# Mutating a nanobody against a DUF4783 protein

The starting design was a 120-residue nanobody directed at a DUF4783 domain-containing protein from Marinilabiliaceae.

Target sequence: MIFLLTPWWLLSQGVRQAPLPPQVVEAVRKGDVTRLTPYLNDKIELVLPGESGIFSKEQAHFILKNFFADNKVSSFQVLHYGTRQSATFAIGEYKCINEHYRIYFLVKTGKENRPLIHQIRIEKQE

Starting nanobody: QVQLQESGGGLVQAGGSLRLSCAASGSIRGINFMGWYRQAPGKEREFVAGILSSGRTIYADSVKGRFTISRDNDTVYLQMNSLKPEDTAVYYCAAGYFSTYTDEDIIAYWGQGTQVTVSS

Co-folded model of the target and the binder:
């Protein structure tokens, strides 16, 4: 059973922000970079173990593909949603067999109200 | 959701001491970092001290030797000794899921702040 993590009534008390799309959560749960990539902004900041910088969507695709291949997911869940000015962020727990990671997503609403990921940060836990 | 409640701020003479408390409540599972930031009028908010789930403590250079951070269950304390007028600020409790403390963008939860005023 999956909760919808952002109750609309709580957000309707102020400015609504686009949450992390459910399709992104499912893509990460399956380690499916191909389904994730359409949600990446054209220029995206990645801060991963051993790889950090501003990349094109195409470069980020391959960097993330390598991460998912090297770190086969066993589970992923969102721990926290928050807001910054005109953006939202989400923090999730990415579990592999022997490693745990925290993943941060910064989401901004682009043209035509499309939510796009502008930053992904990954930190190994333990 | 995690809620952070600060207490212990106030007015104190230079050279004096204060002890801040931050009680965390709610879904605190997975929190790796708890700590303190401060913001003086007209300045950017800055890191003061933090404690990781491992027990490791971290201090800004400006407070080393004067401030001590500690944790008891879900409450974090900041003992502030030898206070100076430049320590005057609103002190914010912070909690996050990352061990990184220098980038405020990844802090998940903030308290409302408690005023510390150090008079000369």

Every structure and effect described here came from computation rather than measurement. Residues are numbered sequentially along each chain, not by an antibody scheme.

The nanobody lay against the target's β-strands, mainly through CDR3. Its Tyr97 and Phe98 covered the surface around target Ile91 and Arg102, while Ile106 rested on target Tyr104 and Arg121. Binder Asp103 and Asp105 formed salt bridges with target Arg121 and Arg84, respectively. Each step was compared with the parent, the best design up to that point.

## Step 1: Y97E and I106A

Y97E with I106A ranked far worse. Binder Tyr97 had packed against target Leu79, His80, Ile91 and Arg102, and Ile106 against target Tyr104 and Arg121. The variant had no reliable pose, plausibly because both mutations removed nonpolar surface.

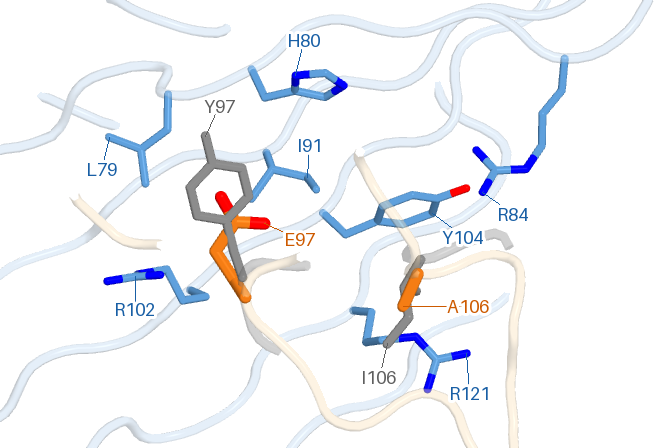
Y97E and I106A on the parent's pose near target His80, Ile91, Tyr104 and Arg121, with old side chains gray, new ones orange and target residues blue. Here and below, any dashes link polar atoms that lie close in one sampled model; some don't hold up in repeat predictions, and the text doesn't count them.

## Step 2: R29Y

R29Y made predicted binding much weaker. Arg29, in the binder's CDR1, had no persistent target contact, yet tyrosine left the placement uncertain. The contacts did not explain this loss.

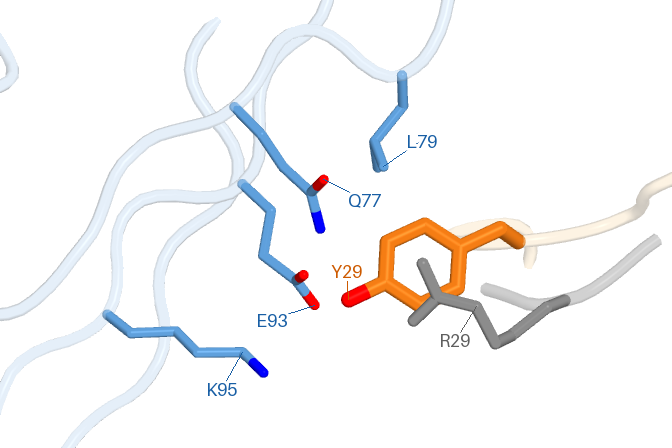
R29Y on the parent's pose, near target Gln77, Leu79, Glu93 and Lys95.

## Step 3: S99T

S99T was predicted to destabilize the complex greatly. Binder Ser99 had hydrogen-bonded to target Glu123 through both backbone and side chain. Threonine retained a hydroxyl but gave no dependable pose, so its extra methyl may have fitted this arrangement poorly.

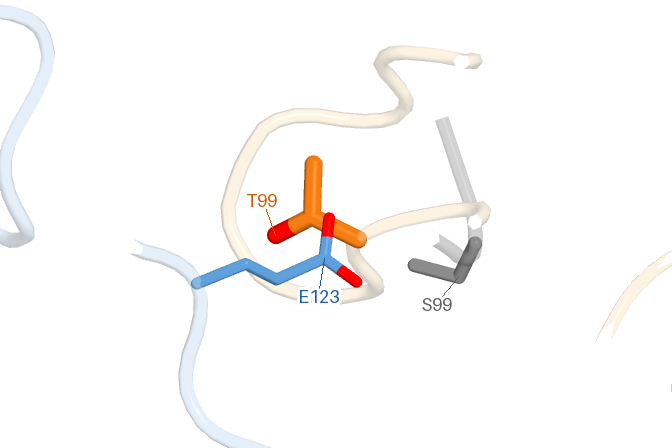
S99T on the parent's pose, beside target Glu123.

## Step 4: Y97L and S99D

Together, Y97L and S99D ranked far worse, with no trustworthy pose. Leucine removed the binder's ring from the patch around target Ile91, and aspartate brought negative charge to a position facing target Glu123. Either could have been responsible.

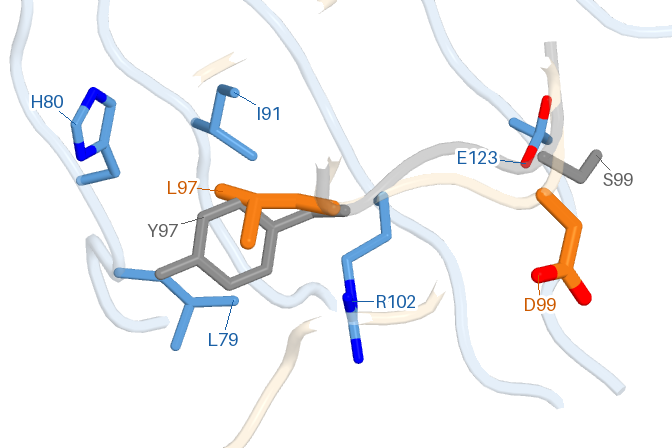
Y97L and S99D on the parent's pose, near target Ile91, Arg102 and Glu123.

## Step 5: S99A and Y109I

With S99A and Y109I, predicted binding was weaker. Binder Ala99 lost serine's hydrogen bonds to target Glu123 and only grazed target Gln119. Binder Ile109 gave up tyrosine's packing and hydrogen bond with target His80, merely brushing target Arg84. The nanobody moved, and a new backbone hydrogen bond from its Ile107 to that arginine apparently did not compensate.

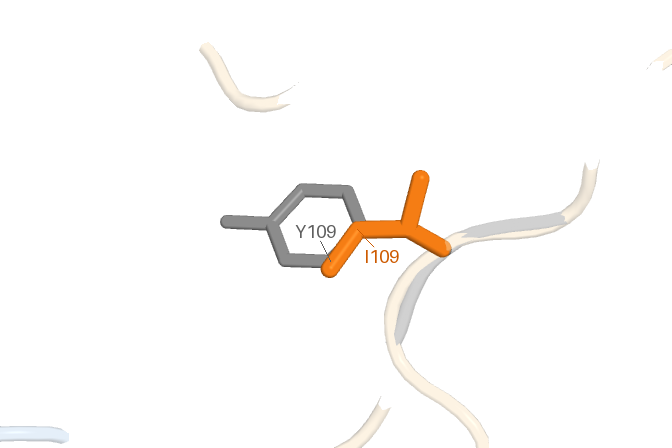
Y109I, with the parent laid onto the variant's pose and no target residue close enough to draw.

## Step 6: T100H and I106Q

The T100H and I106Q variant was predicted to bind far more weakly and could not be placed with confidence. Binder Thr100 had scarcely reached target Glu123, whereas Ile106 had packed on target Tyr104 and Arg121. Polar glutamine was therefore the likelier cause, though it was not tested alone.

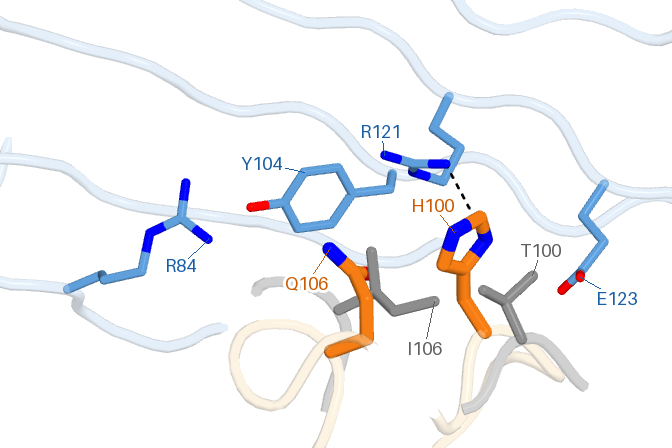
T100H and I106Q with target Arg84, Tyr104, Arg121 and Glu123.

## Step 7: I106L

I106L ranked worse. Leucine matches isoleucine in size and nonpolar character but branches farther from the backbone, and even this change left the pose uncertain. The binder's fit against target Tyr104 and Arg121 seemed to depend on shape.

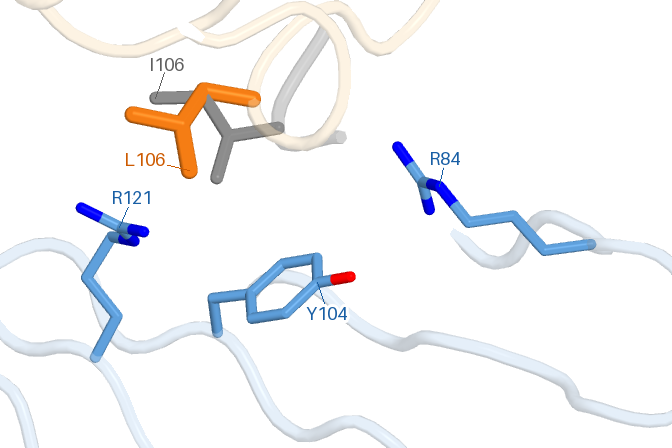
I106L on the parent's pose, near target Arg84, Tyr104 and Arg121.

## Step 8: S99H and E104Q

Predicted binding was much weaker after S99H and E104Q, and no clear pose emerged. Histidine added bulk where binder Ser99 had met target Glu123. Binder Glu104 had bonded to target Arg84 through its backbone, which glutamine could also do, but its negative charge may have helped near the target's arginines.

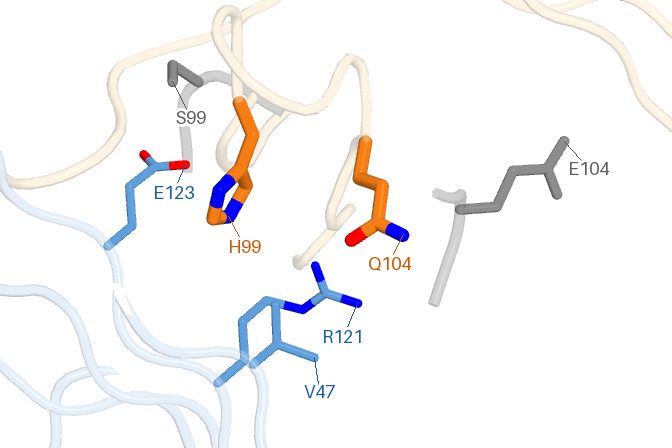
S99H and E104Q on the parent's pose, near target Val47, Arg121 and Glu123.

## Step 9: T100F and D103N

T100F and D103N were predicted to destabilize the complex. Binder Phe100 packed against target Glu123, which threonine had only brushed, but neutral Asn103 lost aspartate's salt bridge to target Arg121. The lost ion pair probably outweighed the added packing.

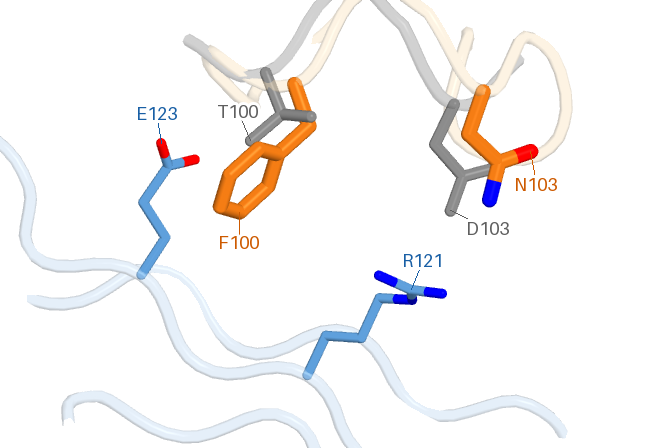
T100F and D103N with target Arg121 and Glu123.

## Step 10: D103W and Y109S

Combining D103W with Y109S gave a design that ranked worse. Neither new residue held a target contact, so the binder's Asp103 salt bridge to target Arg121 and its Tyr109 interactions with target His80 both disappeared. In the shifted pose, binder Phe98 left target Tyr104. Binder Arg29 gained a backbone hydrogen bond to target His80 and a salt bridge to target Glu93, but approached the like-charged target Lys95.

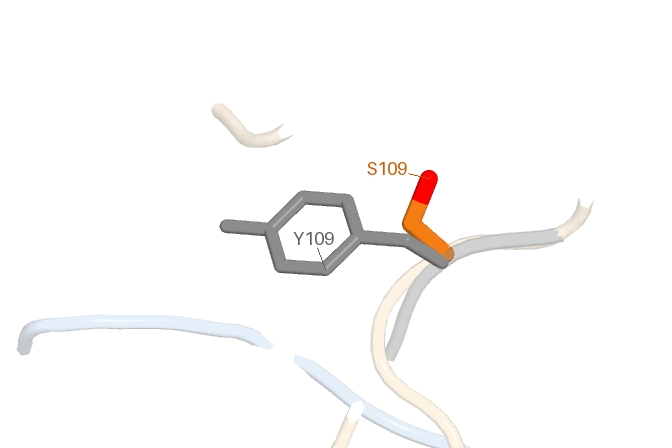
Y109S, with the parent laid onto the variant's pose and no target residue within drawing range.

## Step 11: Y97W and S99N

The variant carrying Y97W and S99N was predicted to bind more weakly. The pose moved, and binder Trp97 kept packing on target His80 and Ile91, lost target Leu79, and traded packing on target Arg102 for a backbone hydrogen bond. Binder Asn99 still bonded to target Glu123 and also reached target Glu126. Added hydrogen bonds did not ensure a better ranking.

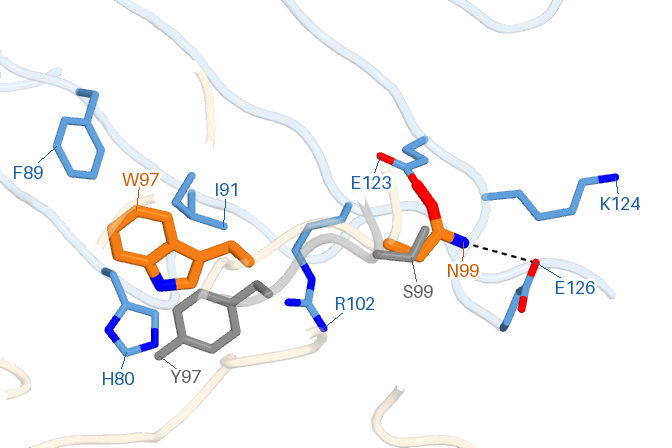
Y97W and S99N with target His80, Ile91, Arg102, Glu123 and Glu126.

## Step 12: F98D and I106K

F98D paired with I106K ranked far worse and had no reliable pose. Binder Phe98 had spanned target Ile91, Arg102, Ile103, Tyr104, Arg121 and Glu123. Both mutations put charges into packed positions, and lysine would probably also have been repelled by target Arg121.

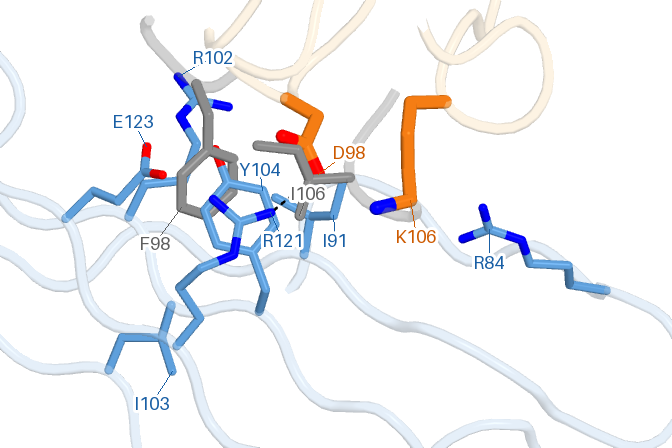
F98D and I106K with target Ile91, Arg102, Tyr104, Arg121 and Glu123.

## Step 13: F98Y and A108V

F98Y and A108V made predicted binding stronger, and this variant became the parent. Binder Tyr98 kept none of phenylalanine's packing, and Val108 exchanged alanine's packing and backbone hydrogen bond with target His80 for slight contact with target Ile91.

The nanobody had shifted, however. Its Arg29 now hydrogen-bonded to target Gln77, packed on target Leu79 and formed a salt bridge with target Glu93. The gain probably came from the new arrangement as a whole and could not be assigned to either mutation.

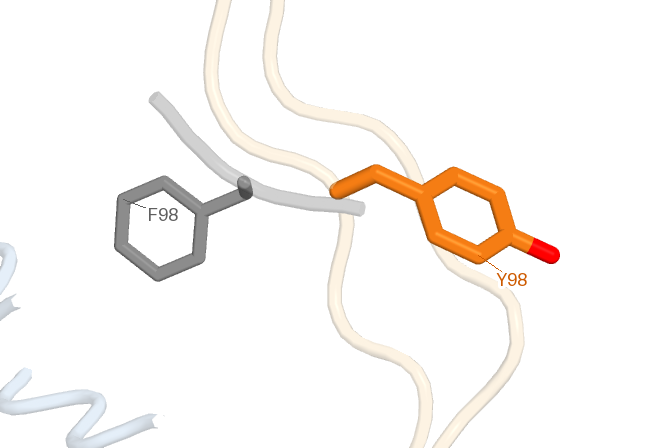
F98Y, with the earlier binder laid onto the variant's pose and no target residue near enough to appear.

## Step 14: S54W and Y97H

Adding S54W and Y97H was predicted to destabilize the complex severely, and the pose became uncertain. Binder Ser54, in CDR2, had no lasting target contact, while Tyr97 had packed on target Ile91, Arg102 and Tyr104. The smaller, more polar histidine may have covered that patch poorly, although tryptophan's bulk could also have interfered.

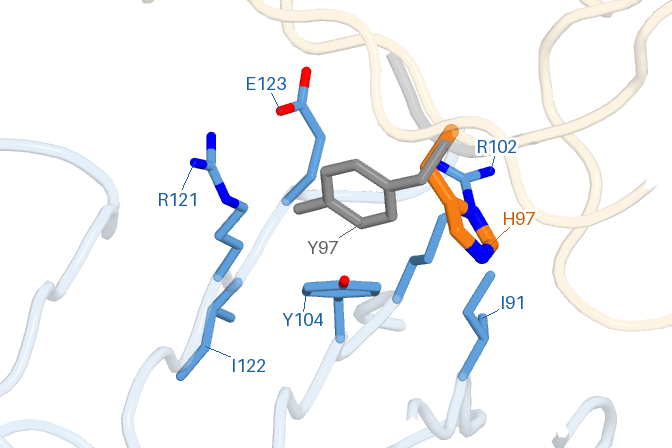
Y97H on the parent's pose, near target Ile91, Arg102 and Tyr104.

## Step 15: S99T

On this parent, S99T ranked better and was carried forward. Binder Ser99 had by now retained only marginal contact with target Glu123. Threonine packed against target Tyr104 and Arg121, and binder Thr102 gained a hydrogen bond to that arginine. The same mutation had ranked far worse in step 3, which suggested that the shifted pose had given its methyl a surface to rest on.

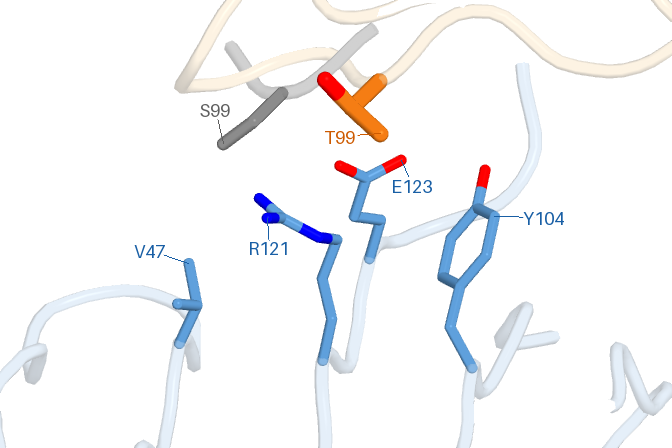
S99T with target Val47, Tyr104, Arg121 and Glu123.

## Step 16: R29F and E104L

R29F with E104L left predicted binding far weaker, without a dependable pose. Binder Arg29 had paired with target Glu93, and binder Glu104 with target Arg84 and Arg121. Nonpolar replacements could maintain none of these salt bridges, a likely reason for the loss.

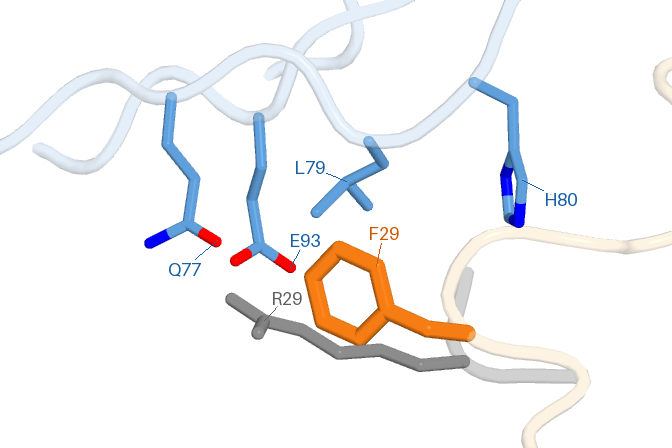
R29F on the parent's pose, near target Gln77, Leu79, His80 and Glu93.

## Step 17: T99D and I107T

T99D and I107T ranked far worse, leaving the placement unresolved. Aspartate replaced the binder threonine that had packed on target Tyr104 and Arg121, and put a charge near target Glu123. Binder Ile107 had formed a backbone-to-backbone hydrogen bond with target Thr83, which threonine could in principle keep, so position 99 was the more obvious suspect.

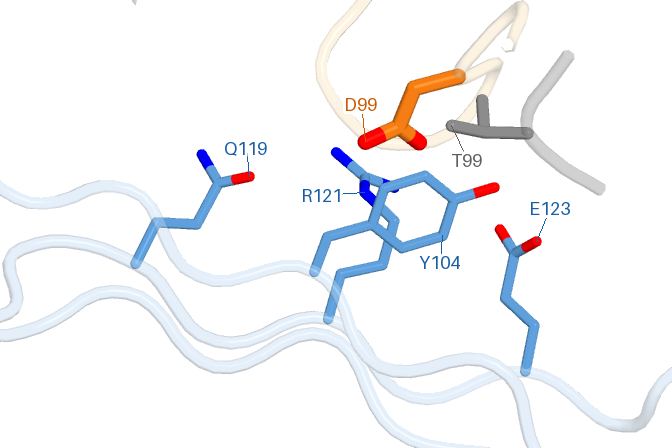
T99D on the parent's pose, near target Tyr104, Gln119, Arg121 and Glu123.

## Step 18: I31L and Y98W

With I31L and Y98W, the nanobody was predicted to bind more tightly, and both mutations were kept. Binder Leu31 packed on target His80 as isoleucine had. Binder Trp98 only skimmed target Tyr104, where tyrosine had lightly touched both that residue and target Glu123. Binder Arg29 lost its contacts with target Gln77 and Leu79. These changes did not account for the gain.

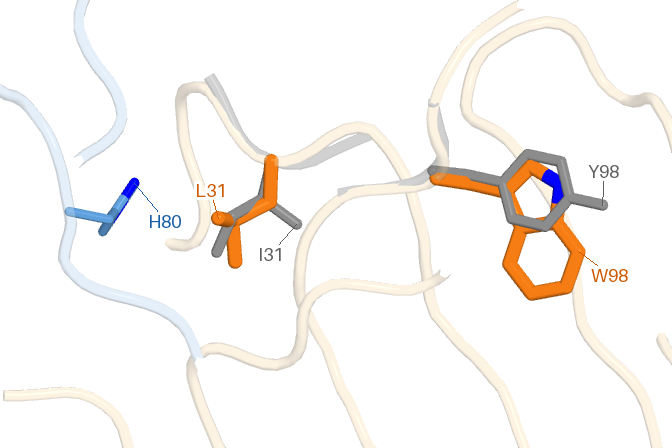
I31L and Y98W with target His80.

## The resulting design

The best design came from step 18 and carried I31L, F98W, S99T and A108V relative to the start. It ranked far better than the starting nanobody, and its interface was predicted with confidence.

Final nanobody: QVQLQESGGGLVQAGGSLRLSCAASGSIRGLNFMGWYRQAPGKEREFVAGILSSGRTIYADSVKGRFTISRDNDTVYLQMNSLKPEDTAVYYCAAGYWTTYTDEDIIVYWGQGTQVTVSS

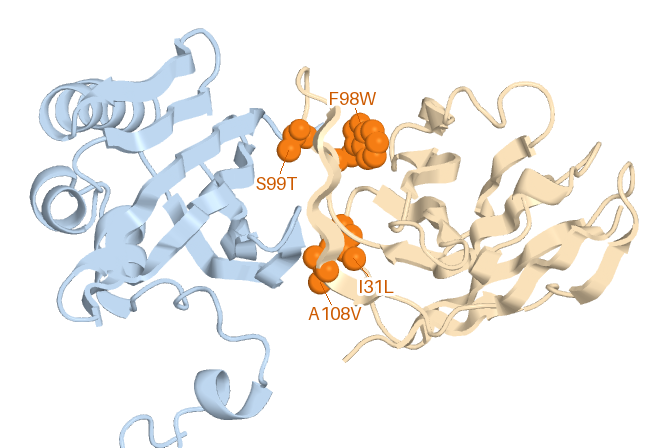
The final complex, with the target pale blue, the binder pale orange and side chains that differ from the start as orange spheres.

## What the predictions favored

The predictions favored nonpolar and aromatic side chains across the target's strands. Binder Tyr97 covered target His80, Ile91, Arg102 and Tyr104, while binder Leu31, Val108 and Tyr109 also packed on target His80. Binder Ile106 fitted against target Gly82, Arg84, Phe89 and Tyr104.

Acidic and hydroxyl groups suited the charged residues nearby. Binder Glu104 and Asp105 paired with target Arg84, and Glu104 also with target Arg121. Binder Thr102 hydrogen-bonded to target Arg121, and Thr100 to target Glu123. The backbone of binder Ile107 bonded to that of target Thr83.

Every variant replacing binder Tyr97, Ile106, Tyr109 or Arg29 ranked lower, though only I106L and R29Y were tested alone. Variants that removed CDR3's acidic residues or put aspartate at binder position 99 were also disfavored. Binder position 98 accepted larger aromatic rings despite making little contact, and threonine at 99 was favored only after the pose had shifted.